Antibody Fv designs against a DUF343 protein

The target is a DUF343-containing protein from Planctomycetota.

Target sequence: MITPDILPILRCPSNGGQLTLADESLIQRVNQAIRDGNARDQLDERVTDPIEGGLINSPADRLYPIRGGIPTLIVDEAIGLTGISEAE

Starting Fv sequence: VH: QVQLVQSGAEVKKPGASVKVSCKASGYTFTSSYMHWVRQAPGQRLEWMGDINPKDGDTGYNQKFKGRVTITRDTSASTAYMELSSLRSEDTAVYYCARQGRGGPDSWGQGTLVTVSS VL: DIVMTQSPLSLPVTPGEPASISCRSRQSLLALLLQQAIAWYLQKPGQSPQLLIYKLSNRASGVPDRFSGSGSGTDFTLKISRVEAEDVGVYYCFQELLVPFTFGGGTKLEIK

The predicted pose of the binder on its target:
């Protein structure tokens, strides 16, 4: 599990930017996009499994999912946030 | 054409401070992190810290904790690195570098800072 | 801090021959993430560093295809298939996963 003490020093593997925890509102919007078949990973493949949390990168264009307390910090599996986030 | 132009060489005494500037052009200044990296004579490159110019948020190498301050002026498309309480070991070339897709991909010309009694 | 250990420290090469530079990390817990954050730089004599390889194996714009990066786990390799005289300089590996970002100790490539 990514802890609060590791998060400040962990940088996004795609662009070197800082990572932050997604809030509940974003998690709900991502899960709605997953249910609707509208969530894509970085390989443009459909994301089918819901998330319990996420780490978002500095420009807020992608989310690394957390499922069962386990983050998936893999560039290709990050969920695209364009069109989902809108909150900027 | 991305270009990073740094301020000129400096000679300082121990205990002083130095502030190096890095003026960016050829891209949207606020779209990419700016890094500061130094290289002492004959030594490896050493990352000092970076800044997100959009919001001014910074990350620092704890080796320099309390001595390095990175700032920016978005209206001037310029980043700054200030190193205080200088020691002879701080003699180095100091570089700014713009974050690319997987690391700093555009580098300034370097600024020699010499610290001597 | 993630320590990046390069070998060899000095690499004399006959022009036209291949070269291989190794970079190792002790960070096994985050190894899959670390390999995604590996870059290679060349610093030619008297110049600023230039990016050769990013995200383990991607060539930066303008970098000839004789340069390739690879690796897995904690072991990373830069290969030059045919060394040319313009390739002389110091090569650094670099990780951009955990602050502080760190460079390897450098490998000086020379023509013998």
């Amino acid at each position: 599990m990514i802890t609060p003490d590791i998060l400040p020093i962990l940088r996004c593997p795609s662009n070197g930017g800082q990572l932050t925890l997604a809030d509940e509102s974003l998690i709900q919007r991502v899960n709605q996009a997953i249910r609707d078949g509208n969530a894509r990973d970085q390989l443009d493949e459909r994301v089918t499994d819901p998330i319990e949390g996420g780490l978002i990168n500095s420009p807020a264009d992608r989310l690394y999912p957390i499922r069962g307390g386990i983050p998936t910090l893999i560039v290709d599996e990050a969920i695209g946030l364009t069109g989902i986030s809108e909150a900027e | 054409q991305v270009q990073l132009v740094q301020s000129g060489a400096e000679v300082k005494k121990p205990g002083a401070s130095v502030k190096v500037s890095c003026k960016a052009s050829g891209y949207t200044f606020t779209s990419s992190y700016m890094h500061w990296v130094r290289q002492a004579p004959g030594q490896r490159l050493e990352w000092m810290g970076d800044i997100n110019p959009k919001d001014g948020d910074t990350g620092y190498n704890q080796k320099f904790k309390g001595r390095v301050t990175i700032t920016r002026d978005t209206s001037a498309s310029t980043a700054y690195m200030e190193l205080s309480s200088l020691r002879s070991e701080d003699t180095a070339v100091y570089y700014c570098a713009r974050q690319g897709r997987g690391g700093p991909d555009s580098w300034g010309q370097g600024t020699l800072v010499t610290v001597s009694s | 801090d993630i320590v990046m250990t390069q070998s060899p420290l000095s690499l004399p090469v006959t022009p036209g021959e291949p070269a291989s530079i190794s970079c190792r990390s002790r960070q096994s817990l985050l190894a899959l993430l670390l390999q995604q954050a590996i870059a290679w730089y060349l610093q030619k004599p008297g110049q600023s560093p230039q990016l050769l390889i990013y995200k383990l194996s991607n060539r930066a714009s303008g970098v000839p295809d004789r340069f390739s990066g690879s690796g897995s786990g904690t072991d990373f390799t830069l290969k030059i298939s045919r060394v040319e005289a313009e390739d002389v300089g110091v090569y650094y590996c670099f990780q951009e996963l955990l602050v502080p970002f760190t460079f390897g100790g450098g490998t000086k490539l020379e023509i013998k």

All structures and binding effects here are computational predictions, with no experimental measurements behind them.

As a variant of the starting design, heavy Q99W in CDR-H3 (numbered sequentially along each chain) is predicted to be a much stronger binder. The glutamine rests against target Asn15 and hydrogen-bonds to its backbone. Tryptophan covers target Asn15 and Gly16 and bonds to the backbone of Ser14, while several contacts shift elsewhere. Its broad ring probably suits this loop of small residues. This variant becomes the template, the design on which further replacements are made.

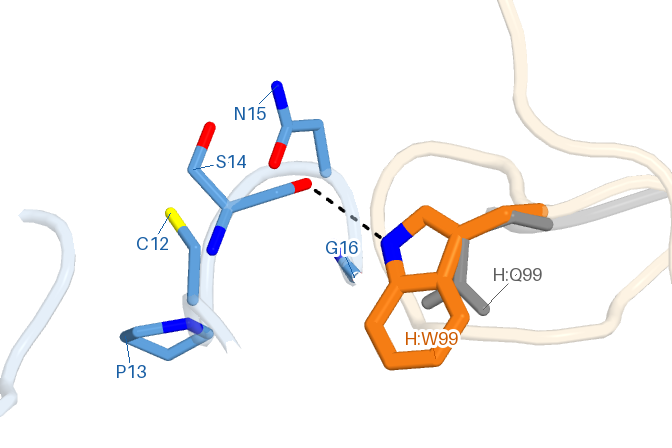
Heavy Q99W near target Ser14, Asn15 and Gly16, with the old side chain (gray) overlaid on the pose of the new one (orange) and target residues in blue. Dashes in these pictures mark polar contacts in a single prediction; the text counts only contacts that most of the models share.

Light K55Q in CDR-L2, when placed in the template, seems unfavorable to predicted binding. Lysine lies against target Pro13 and hydrogen-bonds to its backbone, whereas glutamine meets target Ile74 and bonds to the backbone of Leu73 and Val75. The new bonds apparently do not make up for what lysine provides, and the template is kept.

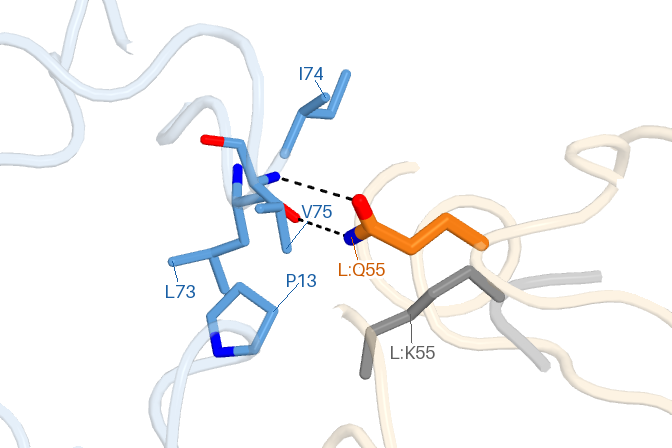
Light K55Q with target Pro13, Leu73, Ile74 and Val75.

Against the template, light L29W with light K55I is predicted to leave the Fv a poorer binder. In CDR-L1, light Leu29 only grazes target Met1, while tryptophan takes over target Ile6 from light Leu30. Light Ile55 loses the bond to target Pro13 and scarcely reaches Ile74 and Val75. Losing the lysine may again be the cost, though the two effects cannot be separated. Neither replacement is kept.

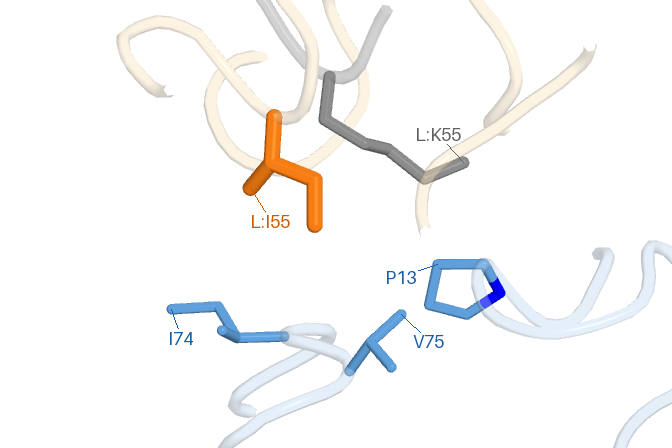
Light K55I with target Pro13, Ile74 and Val75.

The variant combining heavy D50Q in CDR-H2 and light L98M in CDR-L3 is modelled as a much weaker binder and is dropped. In the template, heavy Asp50 forms a salt bridge with target Arg11, and light Leu98 sits against target Ile9 and Leu10. The variant cannot be placed reliably on the target, so the missing charge is only a plausible cause.

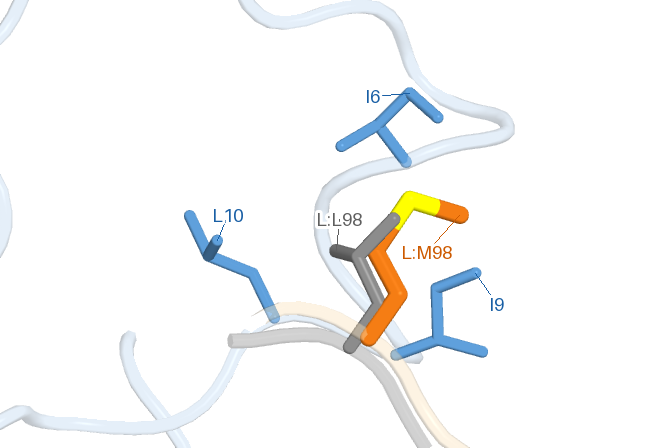
Light L98M overlaid on the template's pose, with target Ile6, Ile9 and Leu10.

Heavy Y33W in CDR-H1 and light L97R in CDR-L3 together appear favorable to predicted binding. Heavy Trp33 keeps the tyrosine's contact with target Gly17 and adds Arg11 and Gln18. Light Arg97 retains the leucine's contact with target Leu10 and its backbone pairing with Arg11, adds a bond to that backbone, and reaches target Pro13 and Leu73. Both larger side chains may help by covering more surface, and both enter the template.

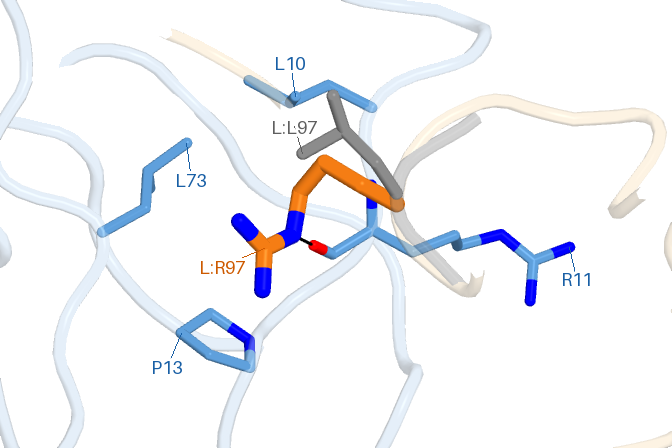
Light L97R with target Leu10, Arg11, Pro13 and Leu73.

Against the new template, heavy D57E in CDR-H2 is predicted to leave binding about unchanged. Either acid hydrogen-bonds to target Gln18. The longer glutamate also leans on that residue, to no evident benefit, so aspartate stays.

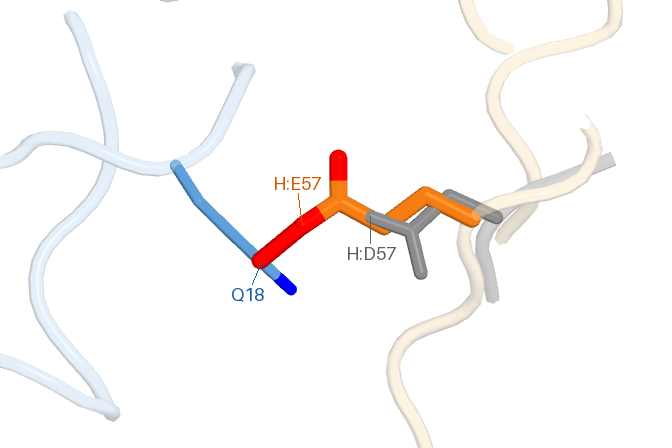
Heavy D57E with target Gln18.

As a variant of the template, heavy P104L with light L29K and L32P is a stronger binder in the predictions. In CDR-L1, light residue 32 trades target Ile70 for Met1, which light Leu33 now contacts too and light Lys29 newly brushes. Heavy residue 104 in CDR-H3 has no lasting contact in either form. Adding and removing prolines may reshape the loops, but no single replacement can be credited. All three join the template.

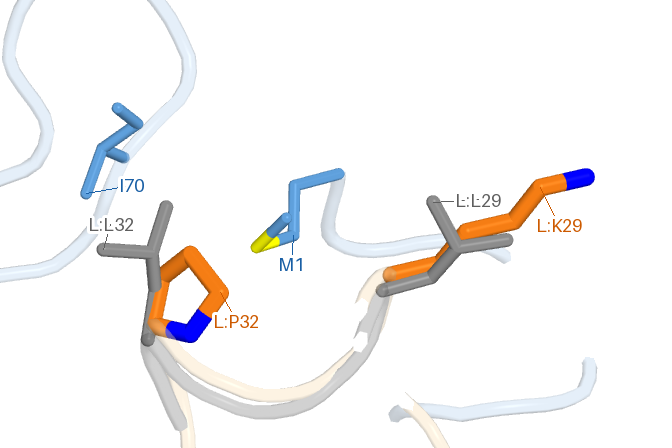
Light L32P and L29K with target Met1 and Ile70.

Placed in the template, heavy W33Y, D50R and D57E seem highly unfavorable to computed binding. No dependable complex emerges, and the set is discarded. In the template, heavy Trp33 lies against target Arg11 and Gly17, heavy Asp50 pairs with that same arginine, and heavy Asp57 now has no consistent partner. Putting a positive charge opposite target Arg11 is the likeliest problem, perhaps compounded by the smaller ring.

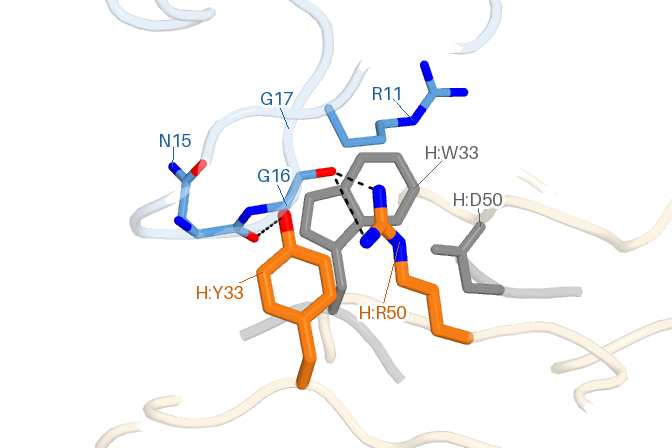
Heavy W33Y and D50R with target Arg11, Asn15, Gly16 and Gly17.

Against the template, light R97L with light F101H is predicted to make a far poorer binder. Light Leu97 keeps target Leu10 and the backbone pairing with Arg11, but loses Leu73 and the additional hydrogen bond. Light His101 in CDR-L3 meets target Arg11 as phenylalanine does, though with a smaller, more polar ring. Either replacement could be responsible, and neither is kept.

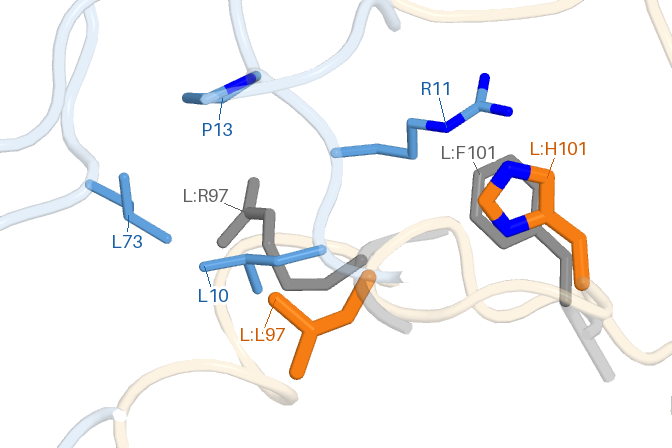
Light R97L and F101H with target Leu10, Arg11, Pro13 and Leu73.

The light L98Y variant is expected to bind much more weakly than the template. Tyrosine contacts target Ile9 and Leu10 just as leucine does. Elsewhere the light chain gains contacts with target Leu73, while light Gln35 loses target Ile74. These shifts do not explain so large a drop, although the bulky ring may fit this aliphatic patch less well. Leucine stays.

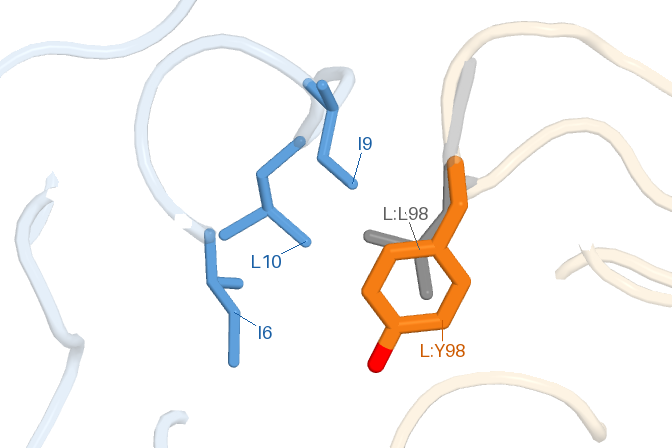
Light L98Y with target Ile6, Ile9 and Leu10.

It seems that heavy D57S and T58L in CDR-H2 are inconsequential for predicted binding. Neither original residue engages the target consistently. The serine does not either, and the leucine only skims target Arg11, which suggests that both positions are peripheral. The template stands.

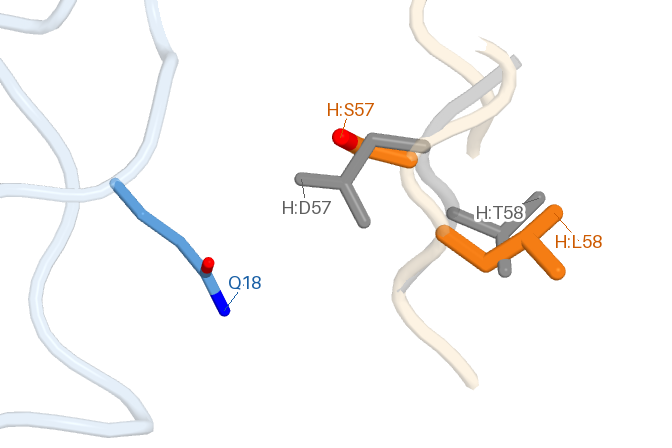
Heavy T58L and D57S with target Gln18.

Against the template, heavy D50L with light L33V and Q36L is predicted to leave a far poorer binder. The replacements remove the salt bridge to target Arg11, shorten light Leu33 where it touches target Met1, Leu10 and Pro71, and take away the amide of light Gln36 beside target Ile74. No reliable binding arrangement is found. The salt bridge is again a suspect, and the variant is set aside.

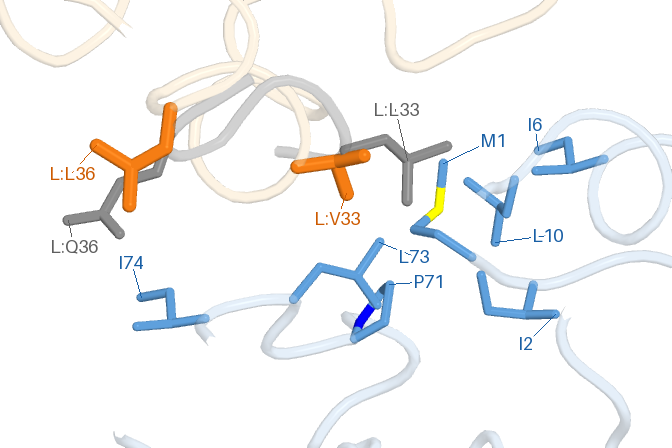
Light L33V and Q36L with target Met1, Leu10, Pro71 and Ile74.

As a variant of the template, light R97K is computed to be a much weaker binder. Lysine preserves the charge, the contact with target Leu10 and the backbone pairing with Arg11. It loses target Leu73 and the additional bond to Arg11, and light Gln35 and Gln36 both release target Ile74. Arginine is retained, and its flat guanidinium group probably offers packing and hydrogen bonding that charge alone cannot supply.

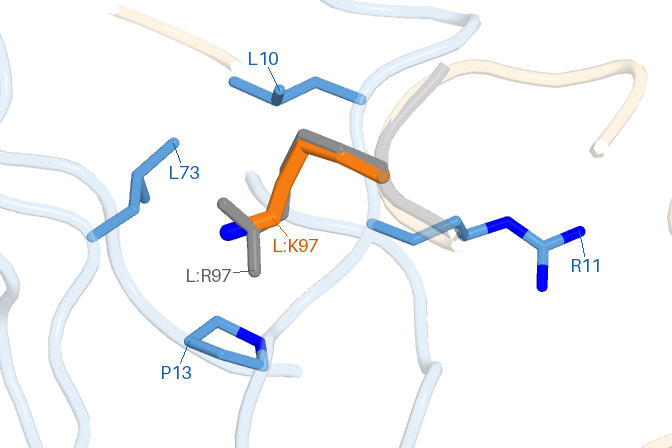
Light R97K with target Leu10, Arg11, Pro13 and Leu73.

Heavy D57N, placed in the template, appears to matter little for modelled binding. Asparagine forms a hydrogen bond to target Gln18 that aspartate lacks in this template, but it may merely replace a bond to water. It is not adopted.

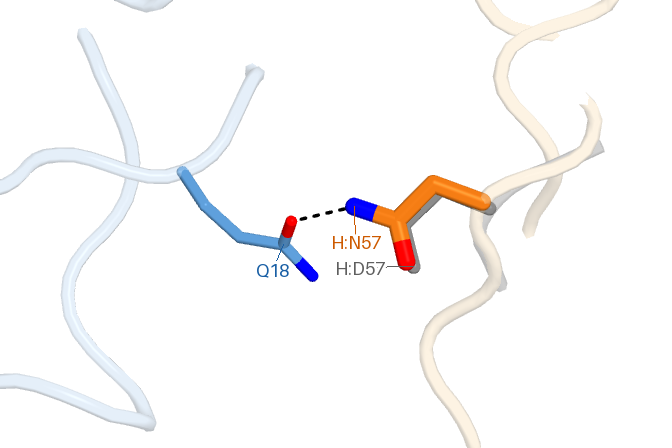
Heavy D57N with target Gln18.

Against the template, light L30V in CDR-L1 is predicted to leave binding essentially unchanged. Leucine and valine both make only glancing contact with target Ile6, so there is probably little to lose. Light Arg97 picks up target Pro13 without clear benefit, and the template is kept.

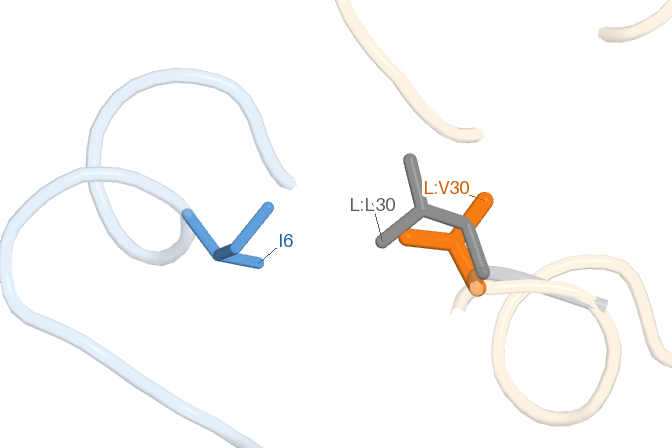
Light L30V with target Ile6.

The best design overall carries heavy Y33W, Q99W and P104L with light L29K, L32P and L97R. It is predicted to bind far better than the starting Fv, and its interface is modelled with confidence.

Final Fv sequence: VH: QVQLVQSGAEVKKPGASVKVSCKASGYTFTSSWMHWVRQAPGQRLEWMGDINPKDGDTGYNQKFKGRVTITRDTSASTAYMELSSLRSEDTAVYYCARWGRGGLDSWGQGTLVTVSS VL: DIVMTQSPLSLPVTPGEPASISCRSRQSKLAPLLQQAIAWYLQKPGQSPQLLIYKLSNRASGVPDRFSGSGSGTDFTLKISRVEAEDVGVYYCFQERLVPFTFGGGTKLEIK

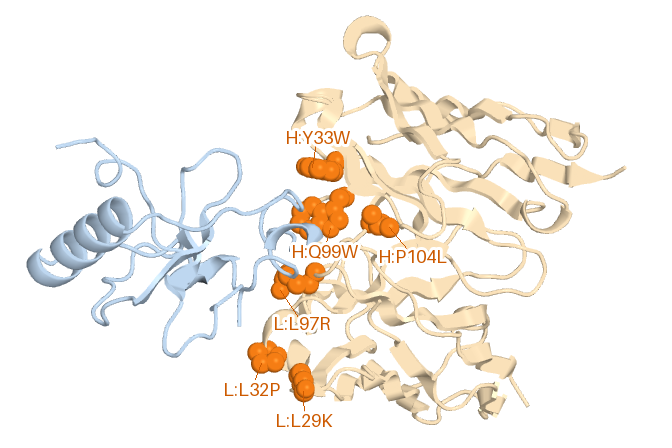
The final complex, with the target pale blue, the binder pale orange and side chains that differ from the start as orange spheres.

The predictions favor a binder that surrounds target Arg11, with an acid at heavy 50, aromatic rings at heavy 33 and light 101, and backbone pairing from light Arg97 and Val99 to target Arg11 and Ile9. Single replacements support tryptophan at heavy 99 over the target's Ser14 to Gly16 loop, arginine at light 97, leucine at light 98 against target Ile9 and Leu10, and lysine at light 55 beside target Pro13. Light Pro32 and Leu33 add nonpolar cover on target Met1, and light Gln35 and Gln36 meet target Ile74, though their individual contributions are untested.

Heavy 57 and 58 and light 30 tolerate the replacements tried but gain nothing from them. The predictions argue against lysine at light 97, tyrosine at light 98 and giving up light Lys55. They also favor keeping heavy Asp50, since every variant without it fares far worse, although each carries other replacements too.